Scientist: The target is a DUF5655 domain-containing protein from Flammeovirgaceae.

Target sequence: MKNCNPRILVEEKHLHVLQCKTCKRIGLSFHNILISFSPNGFYTFSKSVIALDFDKVCIRQGNHTPFVILNSCHEDIQFNFSKEEFFQLKSGLAKAQLLLDAVSILNQ

Starting minibinder: DEEEESRQRSAAEFVLRLLYRYNRENGGDEQGSEVIKKARKFYDKRENPEGLDEFPKFFRKFLRRFSRVFRRLIRIFLKVLQLEQRD

In silico complex, binder last:
Amino acid sequence: MKNCNPRILVEEKHLHVLQCKTCKRIGLSFHNILISFSPNGFYTFSKSVIALDFDKVCIRQGNHTPFVILNSCHEDIQFNFSKEEFFQLKSGLAKAQLLLDAVSILNQ
Amino acid sequence: DEEEESRQRSAAEFVLRLLYRYNRENGGDEQGSEVIKKARKFYDKRENPEGLDEFPKFFRKFLRRFSRVFRRLIRIFLKVLQLEQRD
């Protein structure tokens, strides 16, 4: 993030969520994935992930471990997450949204 | 210290730090300070959840004594702590 003054919101083994204090953009680092979001983009992405039930949307192919496919902002790029990875992401995003709410309350 | 670094960024602890700051900047209310102290004790015992309902029950009894901002932050603290306990 160039010329950014980041604040760490969530810091876990495989997941970090940061927000730039200056431009308000949000960075999500999750395993090998690094995504930059506008605040509205992050909110939309987070809500969509949090609303999903892994067992209802996962793909089961033969004897392979079930996984979920999540869309990125690019039509040709999709994310493949195991149940454990999806739970980590869902939990981290839920916490990030709550912390963003807390920060927003104080800035009123 | 590695243990201190790994624990510095608990999301629930982050909200506790916001509560401390808010209370201090808004007149250092004695009732607010007591609630934050109890919330901290509740957080410190988070890994032994049996018999640890006292803070949510305590907070619910005295809701009307606190500002809207303070109440919302405590509720966020409890939600985040619940999420962290499932990790």

All structures and outcomes here come from computation, and no affinity is measured.

True or false: R9L/V69I in the binder strengthens predicted binding.

Colleague: False; predicted binding gets weaker. Loop position 9 makes no lasting contact with either side chain, and position 69, in helix 4, rests on target I105 before and after. The contacts don't explain the decline, and the starting design remains the running best.

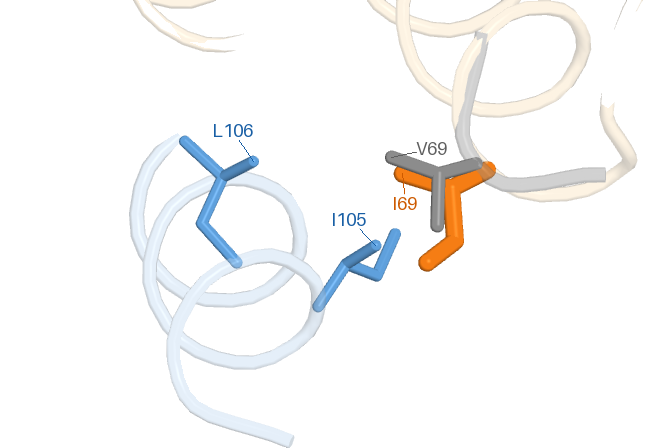
V69I beside target I105 and L106, with the old side chain gray, the new one orange and target residues blue. Dashes in these pictures mark polar contacts in a single prediction; the text follows the consensus of the predictions, so the two can differ.

Scientist: I'm tempted to drop F14L/R21H/R72N. Would that mean missing a better binder?

Colleague: No, drop it; predicted binding declines sharply, with no reliable placement on the target. Binder F14, in helix 1, lies against target R7, L99 and V103, while R21 grazes L106 and R72 leans on I105. Leucine may cover less of that surface than the ring, but any of the changes could contribute.

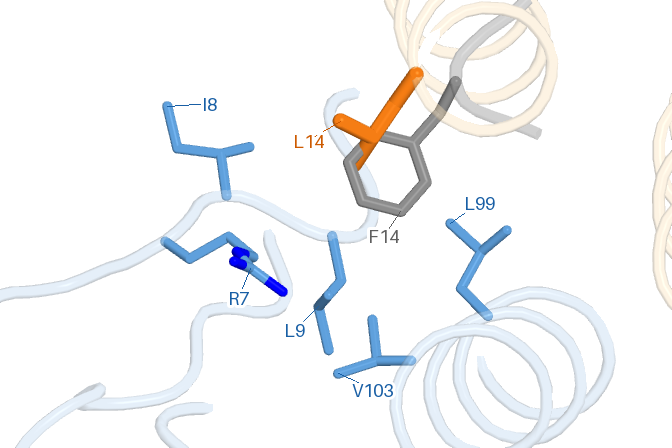
F14L laid onto the earlier pose, with target R7, L99 and V103.

Scientist: How does Y22T/I76V/E84I compare with the running best?

Colleague: It falls far short in predicted affinity. Threonine only brushes target L106, where the helix 1 tyrosine packs. Valine at 76 keeps target L98 but loses D101 and A102, and position 84 gives up a faint contact with K95. The smaller side chains at 22 and 76 probably leave gaps along the target's helix.

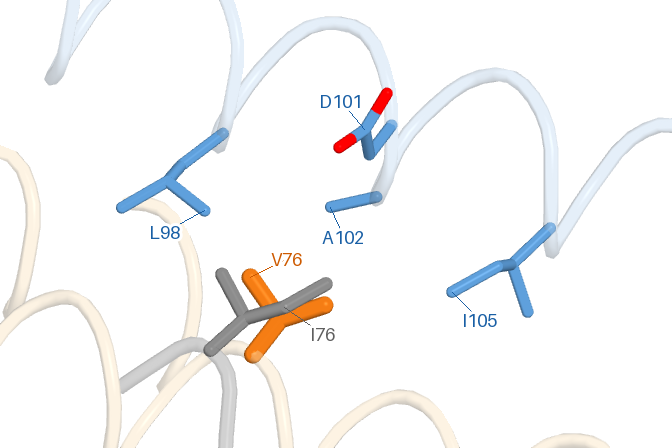
I76V with target L98, D101 and A102.

Scientist: True or false: Y22L/I76K/D87Y is predicted to bind more tightly.

Colleague: False; modelled binding is much weaker, and the pose is uncertain. Lysine brings charge to the spot where I76 meets target L98 and A102. Tyrosine at the binder's last position cannot keep D87's salt bridge to target K95, and Y22's ring leaves L106. Each is a plausible cost.

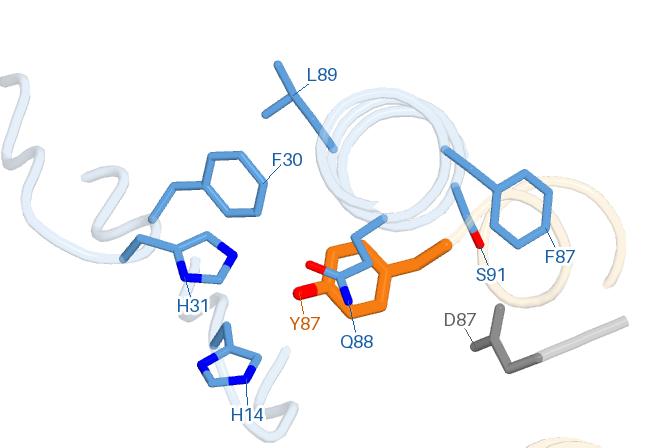
D87Y laid onto the earlier pose, with target F87 and S91.

Scientist: Would leaving out Y22L/L83R mean missing an improvement?

Colleague: No; predicted binding drops steeply, and no convincing complex forms. Besides removing Y22's ring, this replaces L83, which sits on target A94 and K95 near the end of helix 4. Arginine there could repel the lysine, though its effect isn't isolated.

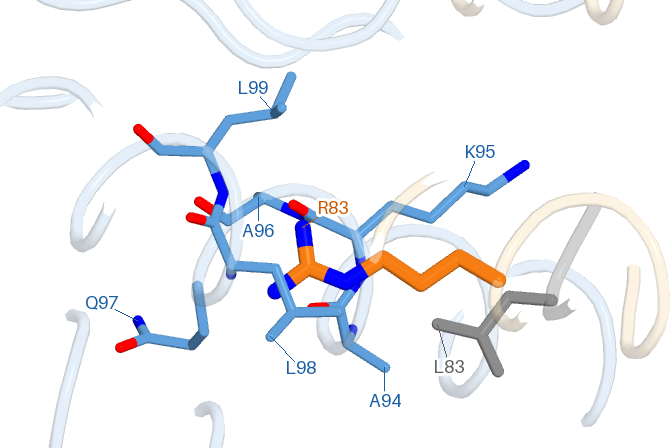
L83R laid onto the earlier pose, with target A94 and K95.

Scientist: Where does Q8F/A11Q/F14Q stand against the running best?

Colleague: Far below it in predicted binding, and in a different pose. Binder positions 11 and 14 leave target L99 for I105, with Q11 hydrogen bonding to the backbone of I105 and Q108. Loop position 8 still has no steady partner. The new hydrogen bonds apparently don't compensate for the original fit.

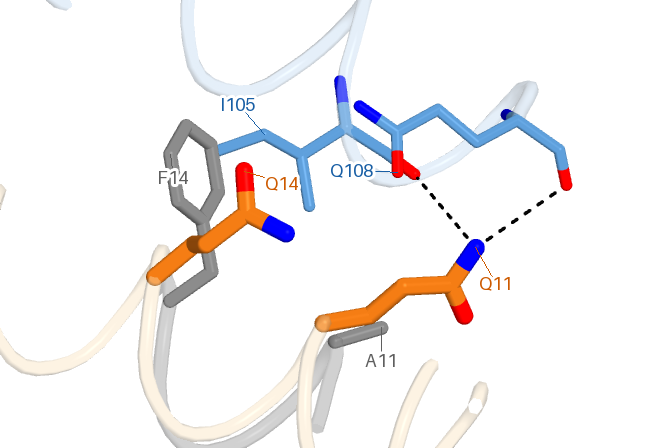
F14Q and A11Q with target I105 and Q108, the old binder laid onto the new pose.

Scientist: True or false: L18N/Y22F/L83F improves predicted binding.

Colleague: False; it is predicted to be far weaker, with no dependable pose. Binder L18, in helix 1, covers target A102 and L106, a nonpolar patch that probably suits asparagine poorly. Position 22 also loses its hydroxyl, and a ring at 83 may crowd target A94 and K95.

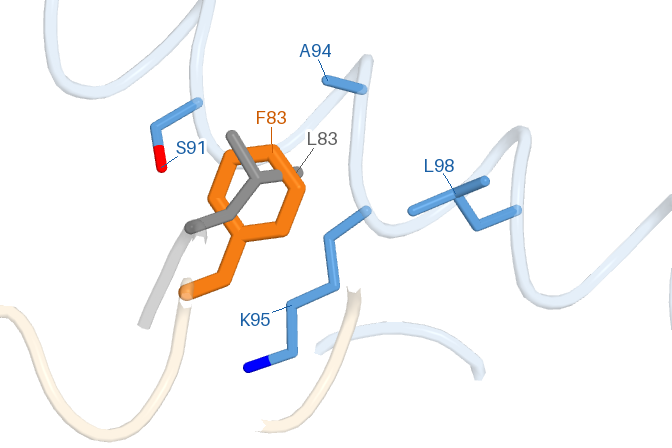
L83F with target S91, A94, K95 and L98.

Scientist: Suppose I drop E84R/R86S. Do I lose a better binder?

Colleague: No, predicted binding declines. At the end of helix 4, position 84 loses its light contact with target K95, position 86 trades a touch on target F87 for one on S91, and binder D87 loses its hydrogen bond to S91. Reversing a charge near K95 may unsettle this end.

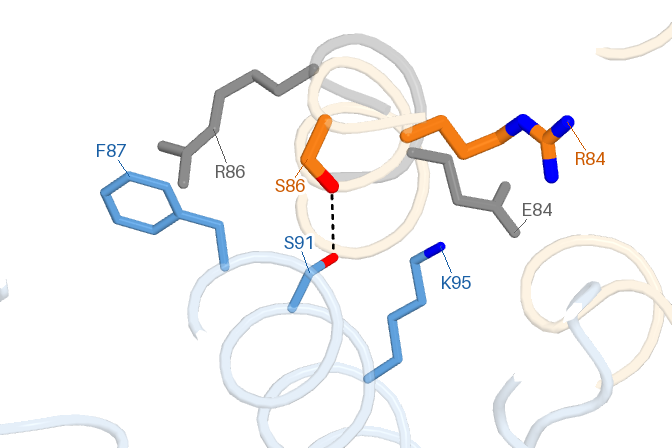
R86S and E84R with target F87, S91 and K95.

Scientist: How does V69K/L83I compare in affinity?

Colleague: It is predicted to outperform the starting design and becomes the running best. Lysine keeps the contact with target I105 and also reaches Q108, hydrogen bonding to its backbone. I83 retains target A94 and K95, while binder L73 shifts from L106 to I105. Lysine's carbon chain and polar tip seem suited to the end of the target's helix, but either change could supply the gain.

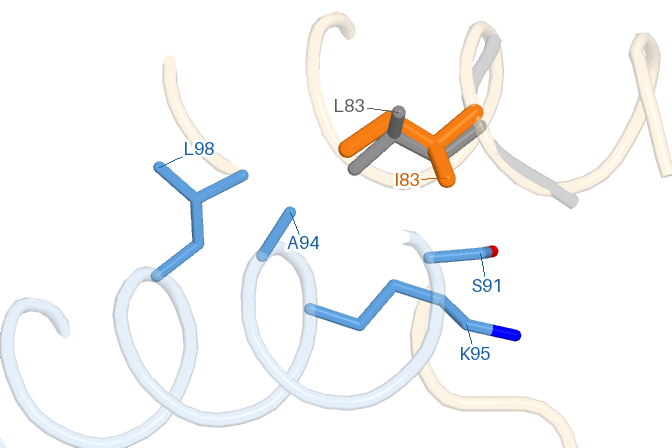
L83I with target S91, A94, K95 and L98.

Scientist: True or false: adding L18E/K69F strengthens predicted binding.

Colleague: False; computed binding falls heavily, leaving no trustworthy pose. Glutamate puts a charge against target A102 and L106, where burying it would be costly. Phenylalanine also lacks the amine with which K69 can bond to target Q108.

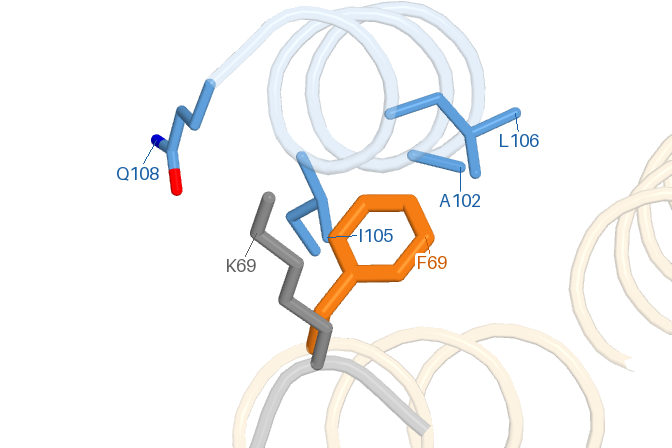
K69F laid onto the earlier pose, with target I105 and Q108.

Scientist: I'm inclined to skip R9N/R72Q. Would I miss a stronger binder?

Colleague: No, it is predicted to bind about the same, so the running best stays. There, binder R9 contacts target I8 and bonds to its backbone, whereas asparagine merely skims E11. Q72 keeps target I105 but loses arginine's hydrogen bond to Q108. Both bonds appear dispensable.

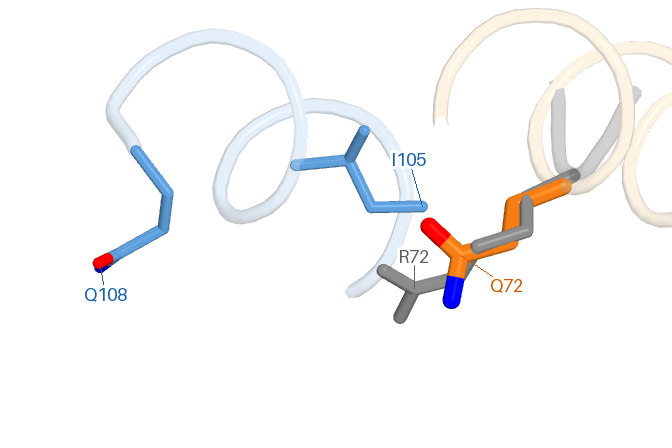
R72Q with target I105 and Q108.

Scientist: How does K69R/L73F/I76R measure up?

Colleague: It falls well short in predicted affinity and finds no settled position. Along helix 4, K69 meets target I105 and Q108, L73 meets A102 and I105, and I76 meets L98, D101 and A102. Every replacement is larger, so crowding is plausible, even though arginine at 76 could in principle pair with D101.

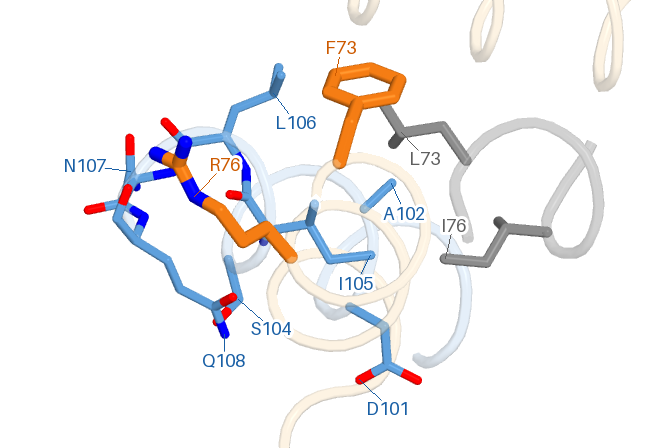
I76R and L73F laid onto the earlier pose, with target D101, A102 and I105.

Scientist: True or false: L73D/D87E gives tighter predicted binding.

Colleague: False; predicted binding is far weaker, and the placement is unreliable. Aspartate at 73 faces nonpolar target A102 and I105, making it the likelier problem. Glutamate at 87 preserves the charge but lengthens a side chain that bonds with target S91 and K95 and lies near acidic E12.

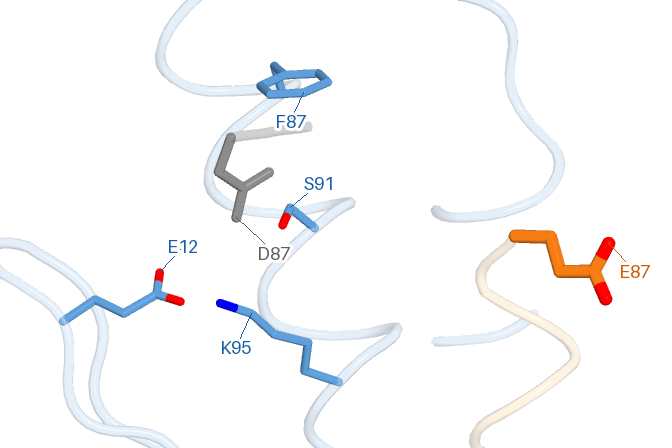
D87E laid onto the earlier pose, with target E12, S91 and K95.

Scientist: If F14P/R21Y/E84Q comes off the panel, does a better binder go with it?

Colleague: No; modelled binding declines greatly. Proline keeps target L99 but loses R7 and V103, and binder A11 loses L99, perhaps because proline distorts helix 1. Q84 still meets target K95. Y21 removes a positive charge near target R7 but makes no stable contact itself.

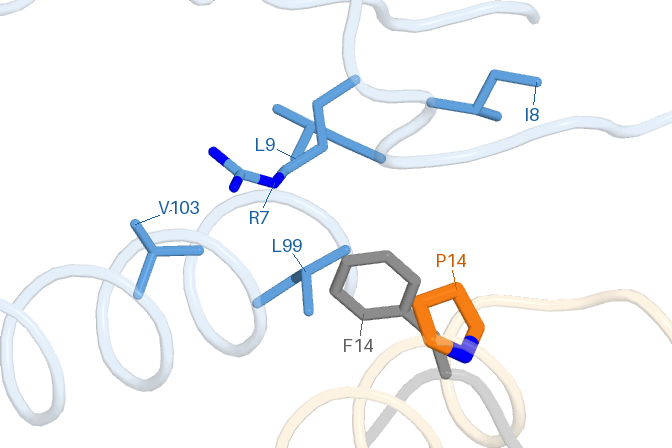
F14P with target R7, L99 and V103.

Scientist: How does R9S/R72S compare with the running best?

Colleague: It matches it closely in predicted binding, without replacing it. S9 lets go of target I8, while S72 loses the bond to Q108 and only grazes I105. Binder Q8 picks up target E11. Again, neither arginine seems essential, so the earlier decline with R72N may owe more to the accompanying changes.

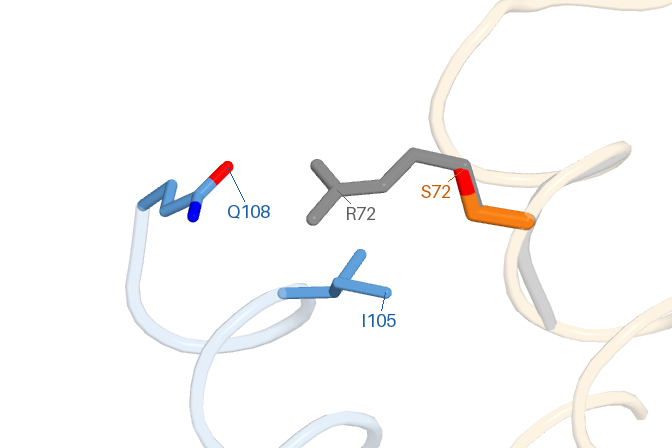
R72S with target I105 and Q108.

Scientist: True or false: Y22W/L73P/I83F raises predicted affinity.

Colleague: False; predicted affinity is much lower, with no credible pose. Proline probably disrupts helix 4 where L73 holds target A102 and I105. The larger side chains at 22, by target L106, and at 83, by A94 and K95, may also fit badly.

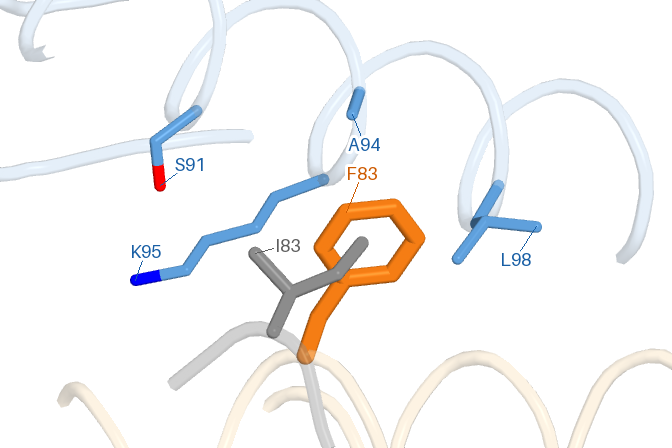
I83F with target S91, A94, K95 and L98.

Scientist: I'm tempted to drop A11S/F14R/L18Y. Would that mean missing a better binder?

Colleague: Yes, keep it; it is predicted to bind better and becomes the running best. S11 retains target K95 and L99 and adds a hydrogen bond to the backbone of L9, in the target's strand. R14 leaves target R7, L99 and V103 to lie on I8 and form a salt bridge with E11. Y18 keeps A102 and L106 and extends over L99 and V103, while binder V15 gains L99.

Tyrosine seems to take over the nonpolar surface that F14 covered, freeing position 14 for a charge pair. That could explain why the other F14 replacements, all lacking Y18, fare poorly, though no change here is tested alone.

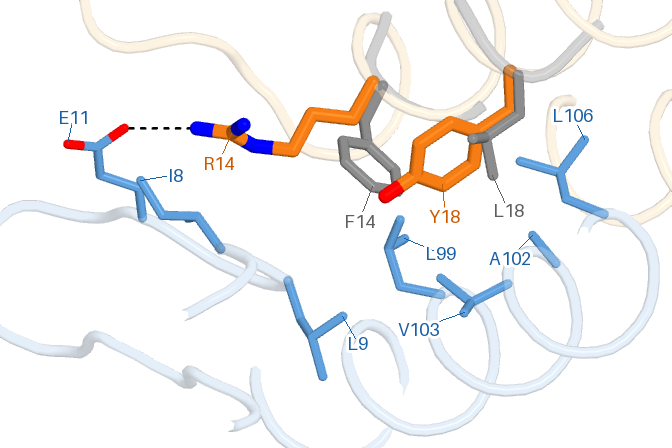
L18Y and F14R with target I8, E11, L99, A102, V103 and L106.

Scientist: Where does R9Y/I83T/E84L stand against that design?

Colleague: It falls short in predicted affinity. Position 9 skims target E11 either way. T83 keeps target S91 and K95 and gains a hydrogen bond from its backbone to K95, but loses A94. L84 gives up glutamate's salt bridge with K95, and binder D87 loses its bond to S91. Those losses probably outweigh the new bond.

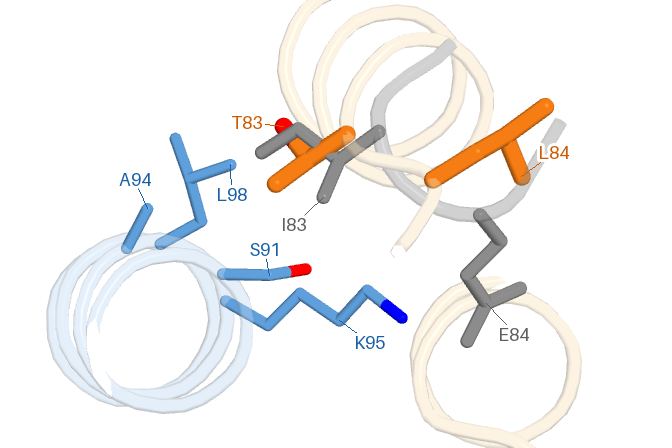
I83T and E84L with target S91, A94 and K95.

Scientist: True or false: V15Y/R21V/L73V strengthens predicted binding.

Colleague: False; predicted binding is much weaker. Y15 adds target A102 to its L99 contact, but binder Y18 and V73 both lose A102, with V73 now on I105 and L106. Binder S11 loses target L9 and L99, and position 21 no longer brushes L106. The extra ring may push helix 1 out of place.

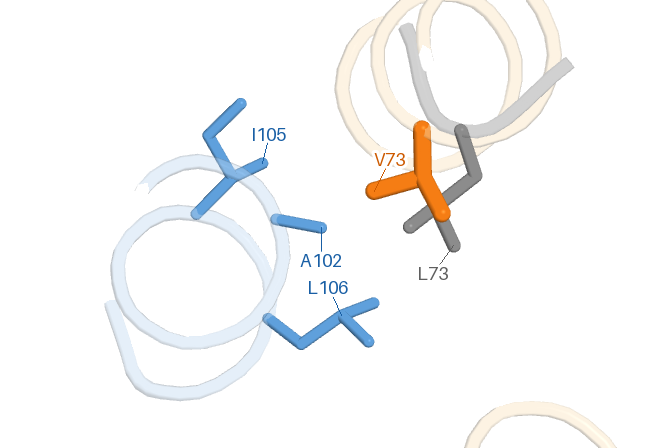
L73V with target A102, I105 and L106.

Scientist: Which design is best overall?

Colleague: The one carrying A11S/F14R/L18Y/V69K/L83I. It is predicted to bind better than the starting design, and its interface is modelled with confidence.

Final sequence: DEEEESRQRSSAERVLRYLYRYNRENGGDEQGSEVIKKARKFYDKRENPEGLDEFPKFFRKFLRRFSRKFRRLIRIFLKVLQIEQRD

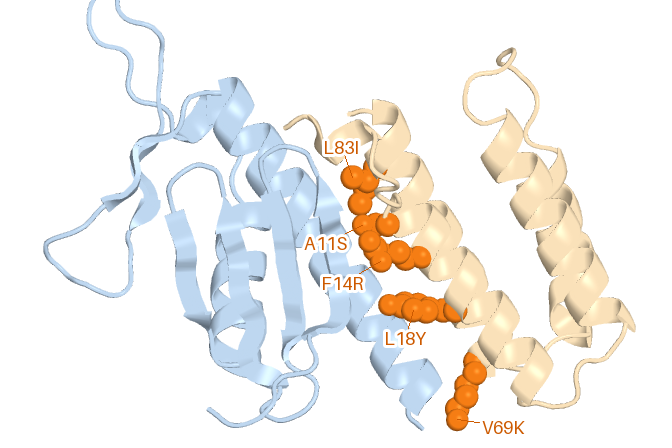
The final complex, with the target pale blue, the binder pale orange and the changed side chains as orange spheres.

Scientist: What does this target want from a binder?

Colleague: The predictions favor two helices covering the largely nonpolar face of the target's helix from A94 to L106. Since the changes come in groups, each preference is an inference. On binder helix 1, they favor a small V15 on target L99, a broad Y18 spanning L99 to L106, and Y22 on L106. On helix 4, they favor medium aliphatic side chains: L73, I76, V80 and I83.

Polar contacts belong around the edges. Binder S11 and R14, accompanied by Y18, engage the target's strand at L9 and E11. Binder K69 reaches target I105 and Q108, and acidic E84 and D87 pair with target K95. Positions 9 and 72 tolerate some smaller polar residues.

The predictions argue against charges at 18, 73 or 76, prolines in either helix, shrinking 22, 73 or 76, rings at 15, 73 or 83, and removing the acids beside target K95.